# Redesigning a Minibinder Against a Universal Stress Protein

The target is a universal stress protein from Nitrospirota.

Target sequence: MSPIGKNSCSTLGFKKLLISTDGSKSAIEAVNEALSLAKTCSSKLYVLSVIEVNPEYAALASTLVEKAGIKTRKHLETIKKQALKSGIDCETIVHQGEEPYKFIVDEARKKKVDMIIIGSHGRTGIKRLMLGSVASRVIGHAPCKVLVVPV

Starting binder, the first baseline: SEKEEILDEAAEALEKGEIKKLPLIAPPGPSEEDIKKFKEIFSKINEVIKKKKDSKKFKKLLKELLKLIEPYPGSIILIKSPDGKVLKSLS

Folding the sequences together gives this model.
């Protein structure tokens, strides 16, 4: 059972959670943490992925961007199926653009989430023991608490 | 004190190899200076956990982290074992 028990859920305000995932192994650990917390607290879970793309380059690589979109939606549907099997109210969100932290913060604000959950670094993390640029920028701009899951 | 006891128990758990992860619930709106300090402490703590040595440095870093999050109520440091169980929490 999570160290955050059901008695703490309403006090801490975990009615709405947002997990940002890029499909990496570190993201899987953060997703599992989000699913566990959402189940414990009966939270609404938003699952967000941002397909990072430079719009100037996207025209030259449109097939690659399309393939990334298909792969991302399949990944999120797998997570949504896991959530539904555990009785978790779950919605998936896909964005495409630059600077993933902006989309993460914007969605957290729009949905009025109580906490953002992210891994300490993404698929391109150079140093696995450090806090990545996306995570640090989310912490700096988030409208709510951020749970950082180290990998 | 109670916090000092938890810190001593955490240092002992590190020596025994019982600590795997240190997740953190961070508050909204920290200053740029505090974010830089957080990144540095986070990196150093996870390095010490990986090496499973220097419990005195681990305890010192946890004290620094507690001091850094002191102005941010609702921050929680979680100390997790390899099987995912929370051994201790600090706030």
């Amino acid at each position: 059972m999570s160290p955050i028990g059901k008695n703490s859920c309403s006090t801490l305000g975990f009615k709405k959670l947002l997990i940002s995932t890029d499909g990496s192994k570190s993201a899987i650990e953060a997703v599992n943490e989000a699913l566990s917390l959402a189940k414990t607290c009966s939270s609404k879970l938003y699952v967000l992925s941002v397909i990072e793309v430079n719009p100037e380059y996207a025209a030259l690589a449109s097939t690659l961007v399309e393939k990334a979109g298909i792969k991302t939606r399949k990944h999120l549907e797998t997570i949504k199926k896991q959530a539904l099997k555990s009785g978790i109210d779950c919605e998936t969100i896909v964005h495409q653009g630059e600077e993933p932290y902006k989309f993460i913060v914007d969605e957290a604000r729009k949905k009025k989430v109580d906490m953002i959950i992210i891994g300490s670094h993404g698929r391109t993390g150079i140093k696995r023991l450090m806090l990545g640029s996306v995570a640090s920028r989310v912490i700096g701009h988030a409208p709510c608490k951020v749970l950082v899951v180290p990998v | 004190s109670e916090k000092e006891e938890i810190l001593d128990e955490a240092a002992e758990a590190l020596e025994k190899g019982e600590i795997k992860k240190l997740p953190l619930i961070a508050p909204p709106g920290p200053s740029e200076e505090d974010i830089k300090k957080f990144k540095e402490i986070f990196s150093k703590i996870n390095e010490v956990i990986k090496k499973k040595k220097d419990s005195k440095k681990f305890k010192k870093l946890l004290k620094e982290l507690l001091k850094l999050i002191e102005p941010y109520p609702g921050s929680i440091i979680l100390i997790k074992s390899p099987d995912g169980k929370v051994l201790k929490s600090l706030s």

Every structure and every binding effect described here is a computational prediction, not a measurement.

## The proline loop and the start of helix 2

The first variant carried two mutations, G29A in a loop and F38H in helix 2. When introduced into this binder together, they were predicted to impair binding to the target severely, and the baseline stayed as it was. In the baseline, the binder's G29 only grazed the target's I139 and A142, and F38 had no lasting contact with the target. For the variant, the model could not settle on a trustworthy placement, so there are no new contacts to compare. The cause is therefore open, and neither mutation can be singled out.

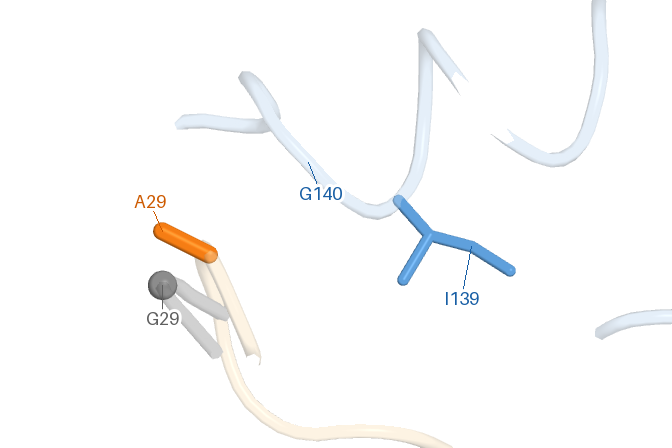
G29A on the binder, with the old side chain in gray, the new one in orange and the target's I139 and G140 in blue. Only one of the repeated predictions is pictured each time, with dashes for its possible hydrogen bonds; the text counts only contacts that most of the models share.

## Strand 2 and the loop that follows it

The next variant changed one residue of strand 2, L78I. Modelled in complex with the target, it was seemingly a stronger binder, by a plain margin, and I78 was carried forward into the baseline. The contacts do not explain this. L78 had only brushed the target's P3, and I78 kept no steady contact at all. Isoleucine and leucine are equally greasy and equal in size but branch differently, so the benefit may lie in how the side chain fits within the binder itself.

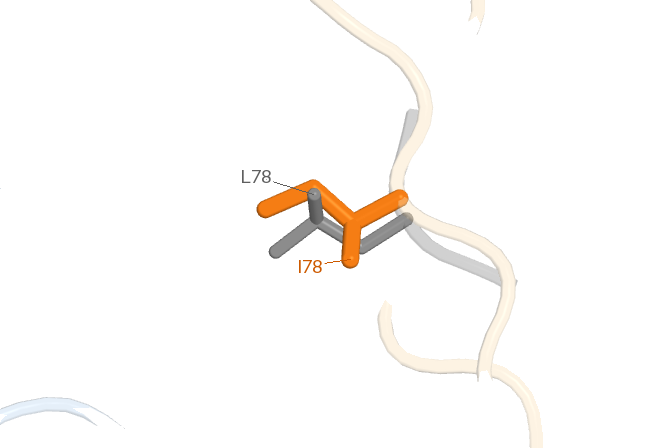
L78I on strand 2 of the binder, with the old binder laid onto the new pose.

V86F was tried in the loop beyond that strand. Binding of the binder after this mutation was predicted to be worse than that of the baseline, so V86 was kept. The valine had made slight contact with the target's I4, whereas the phenylalanine found no stable partner. Elsewhere, the binder's F38 lost its packing against L131 of the target. The larger aromatic ring was probably too bulky for the place the valine had filled.

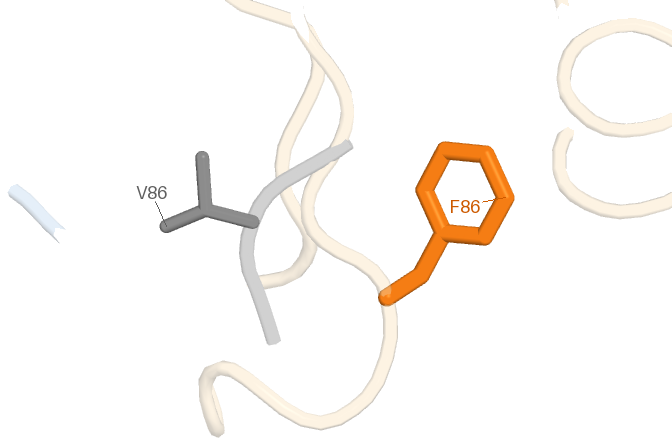
V86F in the loop after strand 2, with the old binder laid onto the new pose.

## The loop facing E29 and P150

Two mutations came next, A10L in helix 1 and K21H in the loop before strand 1. Our model estimated that the pair boosted binding by a large margin, and both were carried forward. K21 had formed a salt bridge with the target's E29. H21 instead used its side chain to hydrogen-bond to the backbone of P150, and also packed against that proline. The binder's neighboring K20 took over the salt bridge with E29, and N46 gained a side-chain hydrogen bond to the backbone of L129. L10, like A10 before it, had no steady contact with the target. A likely reason for the gain is that histidine, both polar and aromatic, could bond and pack at P150 while a lysine still answered the charge of E29. The share owed to A10L remains unknown.

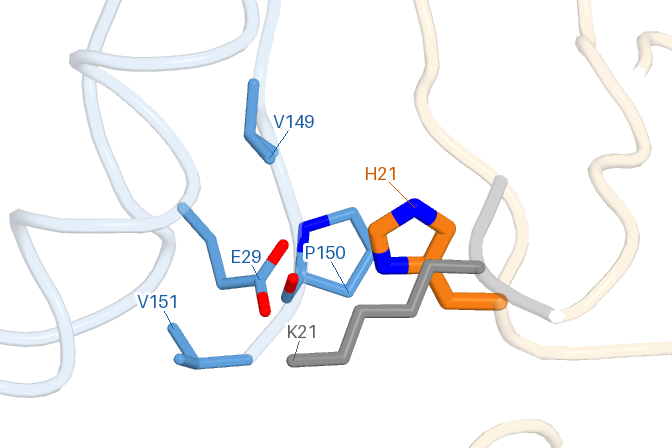
K21H in the binder's loop, near the target's E29, V149, P150 and V151.

The following variant replaced two loop prolines, P23A and P28S. When introduced into this binder, the pair was predicted to impair binding to the target badly, and both prolines stayed. P23 had packed on the target's P150, and P28 on P143 and C144. A23 made only faint contact with L147, V148, V149 and P150, while S28 had no lasting contact. The binder's N46 did gain packing on P150, but H21 lost its hydrogen bond there, F38 its packing on L131, and F42 its packing on M130. Alanine is smaller than proline and serine is more polar, so both probably covered the greasy surface less well. The variant does not show which loss mattered more.

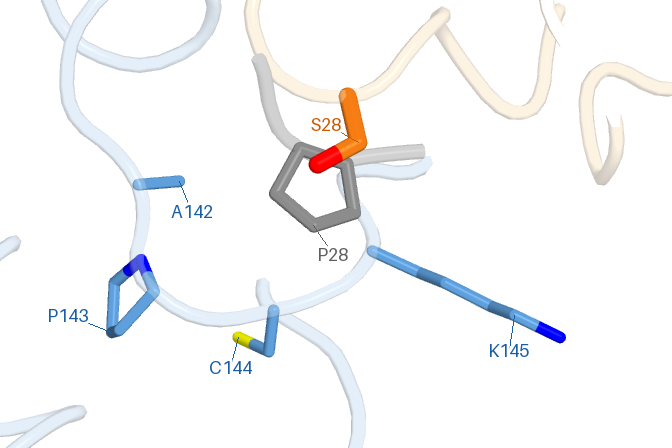
P28S in the binder's loop, near the target's A142, P143, C144 and K145.

K20R and N46D were then introduced together. The resulting variant, modelled in complex with the target, was seemingly a much weaker binder, and the baseline was unchanged. R20 kept the salt bridge with the target's E29, as expected of another positive side chain. N46 had hydrogen-bonded through its side chain to the backbone of L129 and packed on that residue, but D46 came only marginally close to it. The binder's I35 gained packing on S136, while F38 lost L131, and F42 lost S120 and L131. Exchanging a neutral amide for a negative charge may have suited the L129 site poorly, though the two mutations were not tested apart.

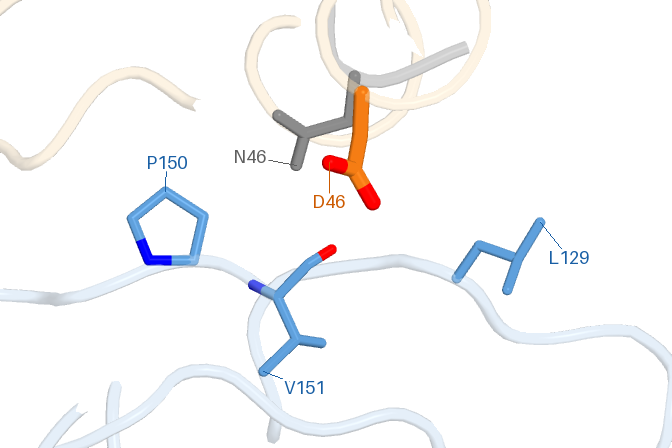
N46D on helix 2 of the binder, near the target's L129, P150 and V151.

## The face of helix 2

L24I in strand 1 was combined with F42Y in helix 2. Binding of the binder after these mutations was predicted to be on par with that of the baseline, and neither was carried forward. I24 kept the backbone-to-backbone hydrogen bond with the target's V148, which does not depend on the side chain. F42 had packed on S120, M130, L131 and P150, whereas Y42 held only P150. In return, the binder's F38 packed on I139, and S43 hydrogen-bonded through its side chain to the backbone of L131. These gains may have offset what the more polar tyrosine gave up.

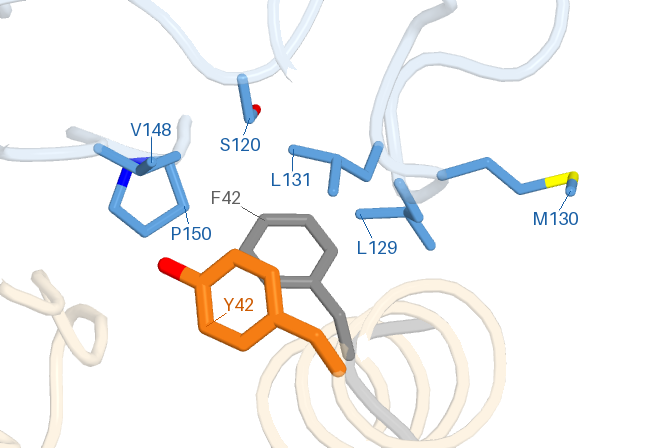
F42Y on helix 2 of the binder, near the target's S120, L129, M130, L131, V148 and P150.

F38M was tested alone. Our model estimated that it diminished binding sharply, so F38 remained. The phenylalanine had packed on the target's L131, and the methionine had no steady contact. The binder's I35 gained S136 and N46 gained P150, but F42 lost M130, and N46 lost its hydrogen bond to the backbone of L129. K50 also moved away from the like charge of R128, a relief that evidently did not compensate. Methionine is greasy but not aromatic, which suggests that the ring itself is useful here.

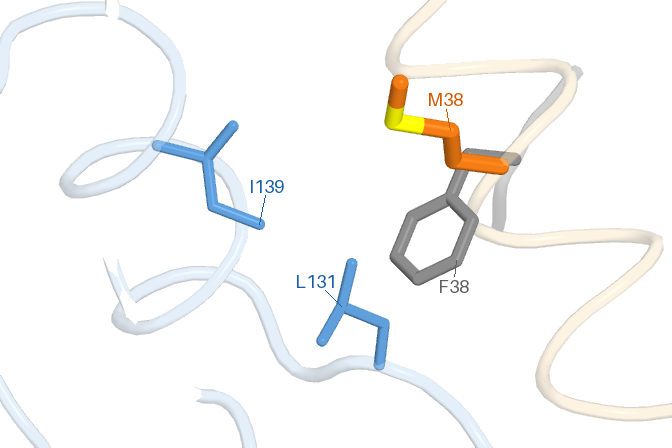
F38M on helix 2 of the binder, near the target's L131 and I139.

S43F and K50Y, both on helix 2, formed the next variant. When introduced into this binder, they were predicted to improve binding to the target by a plain margin, and both joined the baseline. S43 had only skimmed the target's L129 and M130, and F43 packed firmly on both. K50 had packed on L129 while its positive charge sat close to that of R128, and Y50 packed on both residues. The likely reasons are added aromatic surface and the removal of a repulsion between like charges. Because the mutations came together, their shares cannot be separated.

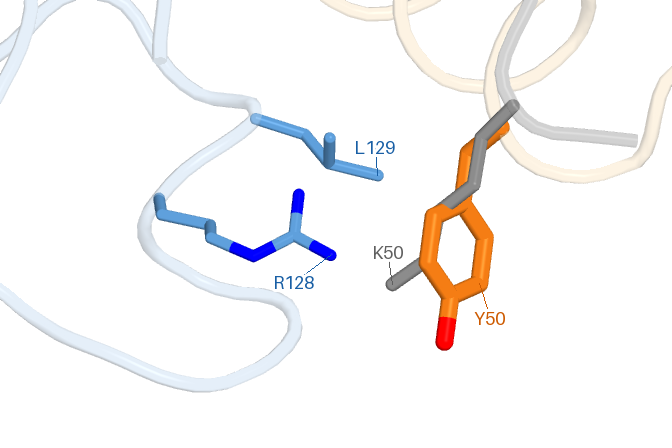
K50Y on helix 2 of the binder, near the target's R128 and L129.

At position 46, N46H was tried next. The variant, modelled in complex with the target, was seemingly no different as a binder, and N46 was retained. The asparagine's side-chain hydrogen bond to the backbone of L129 disappeared, but H46 packed on both L129 and P150 of the target. The larger ring's extra packing may have made up for the lost bond.

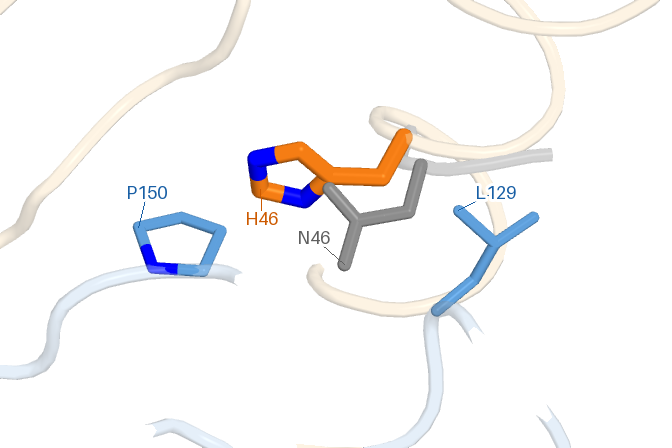
N46H on helix 2 of the binder, near the target's L129 and P150.

## Back to the loop at P150

H21L tested the loop histidine alone. Binding of the binder after this mutation was predicted to be far worse than that of the baseline, and H21 stayed. L21 still packed on the target's P150, but the hydrogen bond to that residue's backbone was gone. The binder's K20 lost its salt bridge with E29, I35 its packing on I139, and N46 its hydrogen bond to the backbone of L129. A leucine side chain cannot hydrogen-bond, so greasy packing alone was probably not enough here.

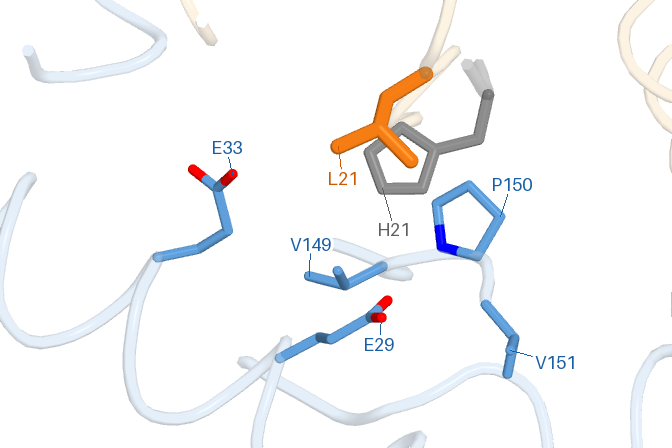
H21L in the binder's loop, near the target's E29, E33, V149, P150 and V151.

P23L followed, two residues along. Our model estimated that it diminished binding greatly, and P23 was kept. Yet the mutated residue gained contacts: P23 had packed on the target's P150 alone, and L23 packed on E33, L147, V149 and P150. I35, N46 and K80 of the binder also gained packing, on S136, P150 and E33 respectively. Against this, H21 lost its hydrogen bond to the backbone of P150, F38 lost L131, and F42 lost S120. The bulkier leucine may have improved its own contacts at its neighbors' expense.

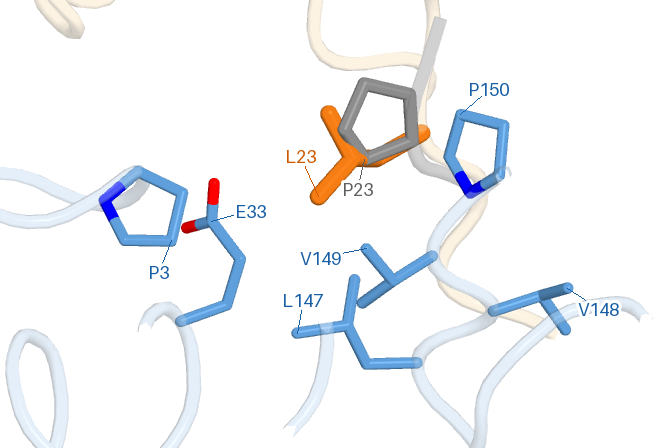
P23L in the binder's loop, near the target's P3, E33, L147, V148, V149 and P150.

## The binder's strands and their connecting loops

K88P altered strand 3, away from the target. When introduced into this binder, it was predicted to impair binding to the target severely, and K88 remained. Neither side chain had a steady target contact, but the whole pose shifted. The binder's P23 moved from P150 to E33 and L147, and A26 gained packing on I139. K20 lost its salt bridge with E29, and H21 its hydrogen bond to the backbone of P150. Proline has no backbone N–H to offer and often disrupts strands, so the damage may have begun inside the binder.

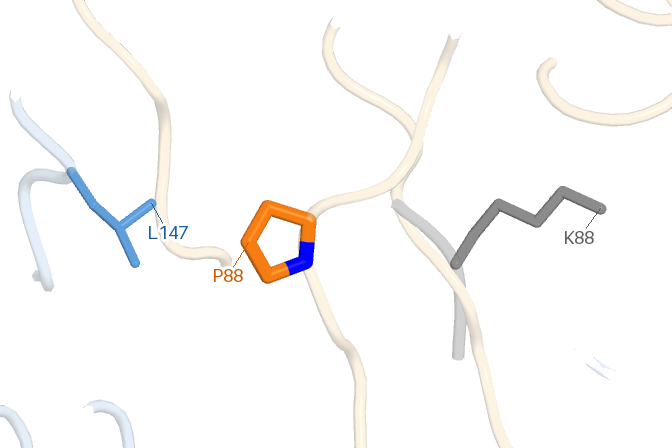
K88P on strand 3 of the binder, with the old binder laid onto the new pose, near the target's L147.

A26I in strand 1 was paired with K85E in a loop. The variant, modelled in complex with the target, was seemingly no different as a binder, and neither mutation was adopted. I26 kept the backbone-to-backbone hydrogen bond with the target's V146 and added packing on I139. Meanwhile P30 of the binder lost I139, and F38 lost L131. Position 85 had no steady contact before or after. The larger side chain at position 26 may simply have traded new packing for old.

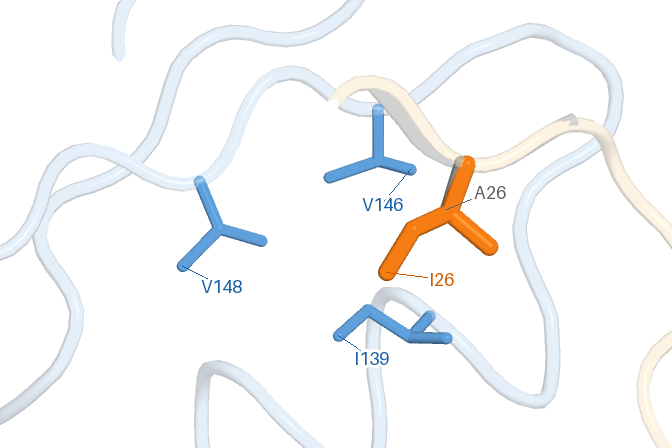
A26I on strand 1 of the binder, near the target's I139, V146 and V148.

S81V changed a loop residue. Binding of the binder after this mutation was predicted to be far worse than that of the baseline, so S81 stayed. Position 81 had no steady target contact in either case, yet the pose shifted. A26 gained I139 and N46 gained P150, while H21 lost its hydrogen bond to the backbone of P150, P28 lost P143, and I35 lost I139. Replacing a polar side chain with a greasy one may have disturbed the binder's own loop, but the contacts do not show how.

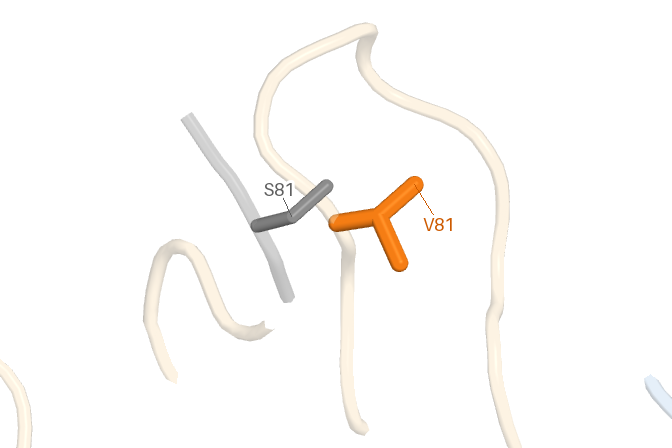
S81V in a loop of the binder.

V86I and S89P were introduced together. Our model estimated that they diminished binding by a large margin, and the baseline again stood. I86 packed on the target's P3 just as V86 had, and position 89 had no steady contact before or after. A26 gained I139 and N46 gained P150, but P28 lost P143, I35 lost I139, and F38 lost L131. With the contact at P3 intact, a proline in strand 3 is a plausible culprit, though the pairing leaves this unproven.

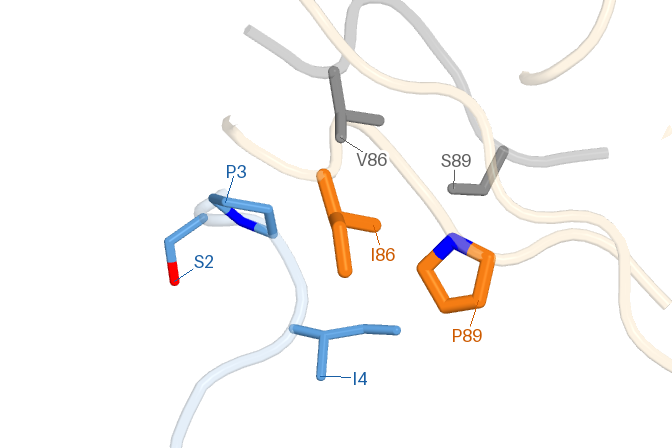
V86I and S89P on the binder, near the target's S2, P3 and I4.

## The final binder and what this target wants

The last baseline was the overall best, predicted to bind far more strongly than the start. It carries A10L, K21H, S43F, K50Y and L78I.

Final binder: SEKEEILDELAEALEKGEIKHLPLIAPPGPSEEDIKKFKEIFFKINEVIYKKKDSKKFKKLLKELLKLIEPYPGSIIIIKSPDGKVLKSLS

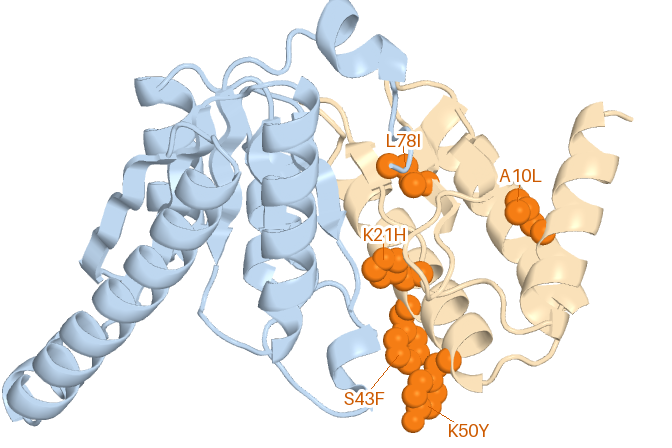
The whole final complex, with the target in pale blue, the binder in pale orange and the side chains that differ from the start as orange spheres.

The predictions favor a binder that meets this target in three places. Along helix 2, they favor aromatic side chains against L129, M130 and L131 of the target. F38 was much better than methionine, and F43 and Y50 helped as a pair. F42 packed widely, although tyrosine there, tested alongside L24I, cost nothing overall. Position 46 accepted asparagine or histidine, while aspartate appeared only in a poor pair.

In the loop before strand 1, they favor a positive charge at position 20 for E29, a histidine at 21 that can both bond and pack at P150, and a proline at 23. Leucine failed at both 21 and 23. P28 packs against P143 and C144, but its own importance was never isolated.

Strand 1 pairs with V146 and V148 through its backbone, and the changes at 24 and 26, each made alongside another mutation, kept that pairing.

The predictions also warn against a bulky phenylalanine at 86, a proline at 88 and a valine at 81. The last two positions never touch the target steadily, a reminder that residues far from an interface can still decide how well it forms.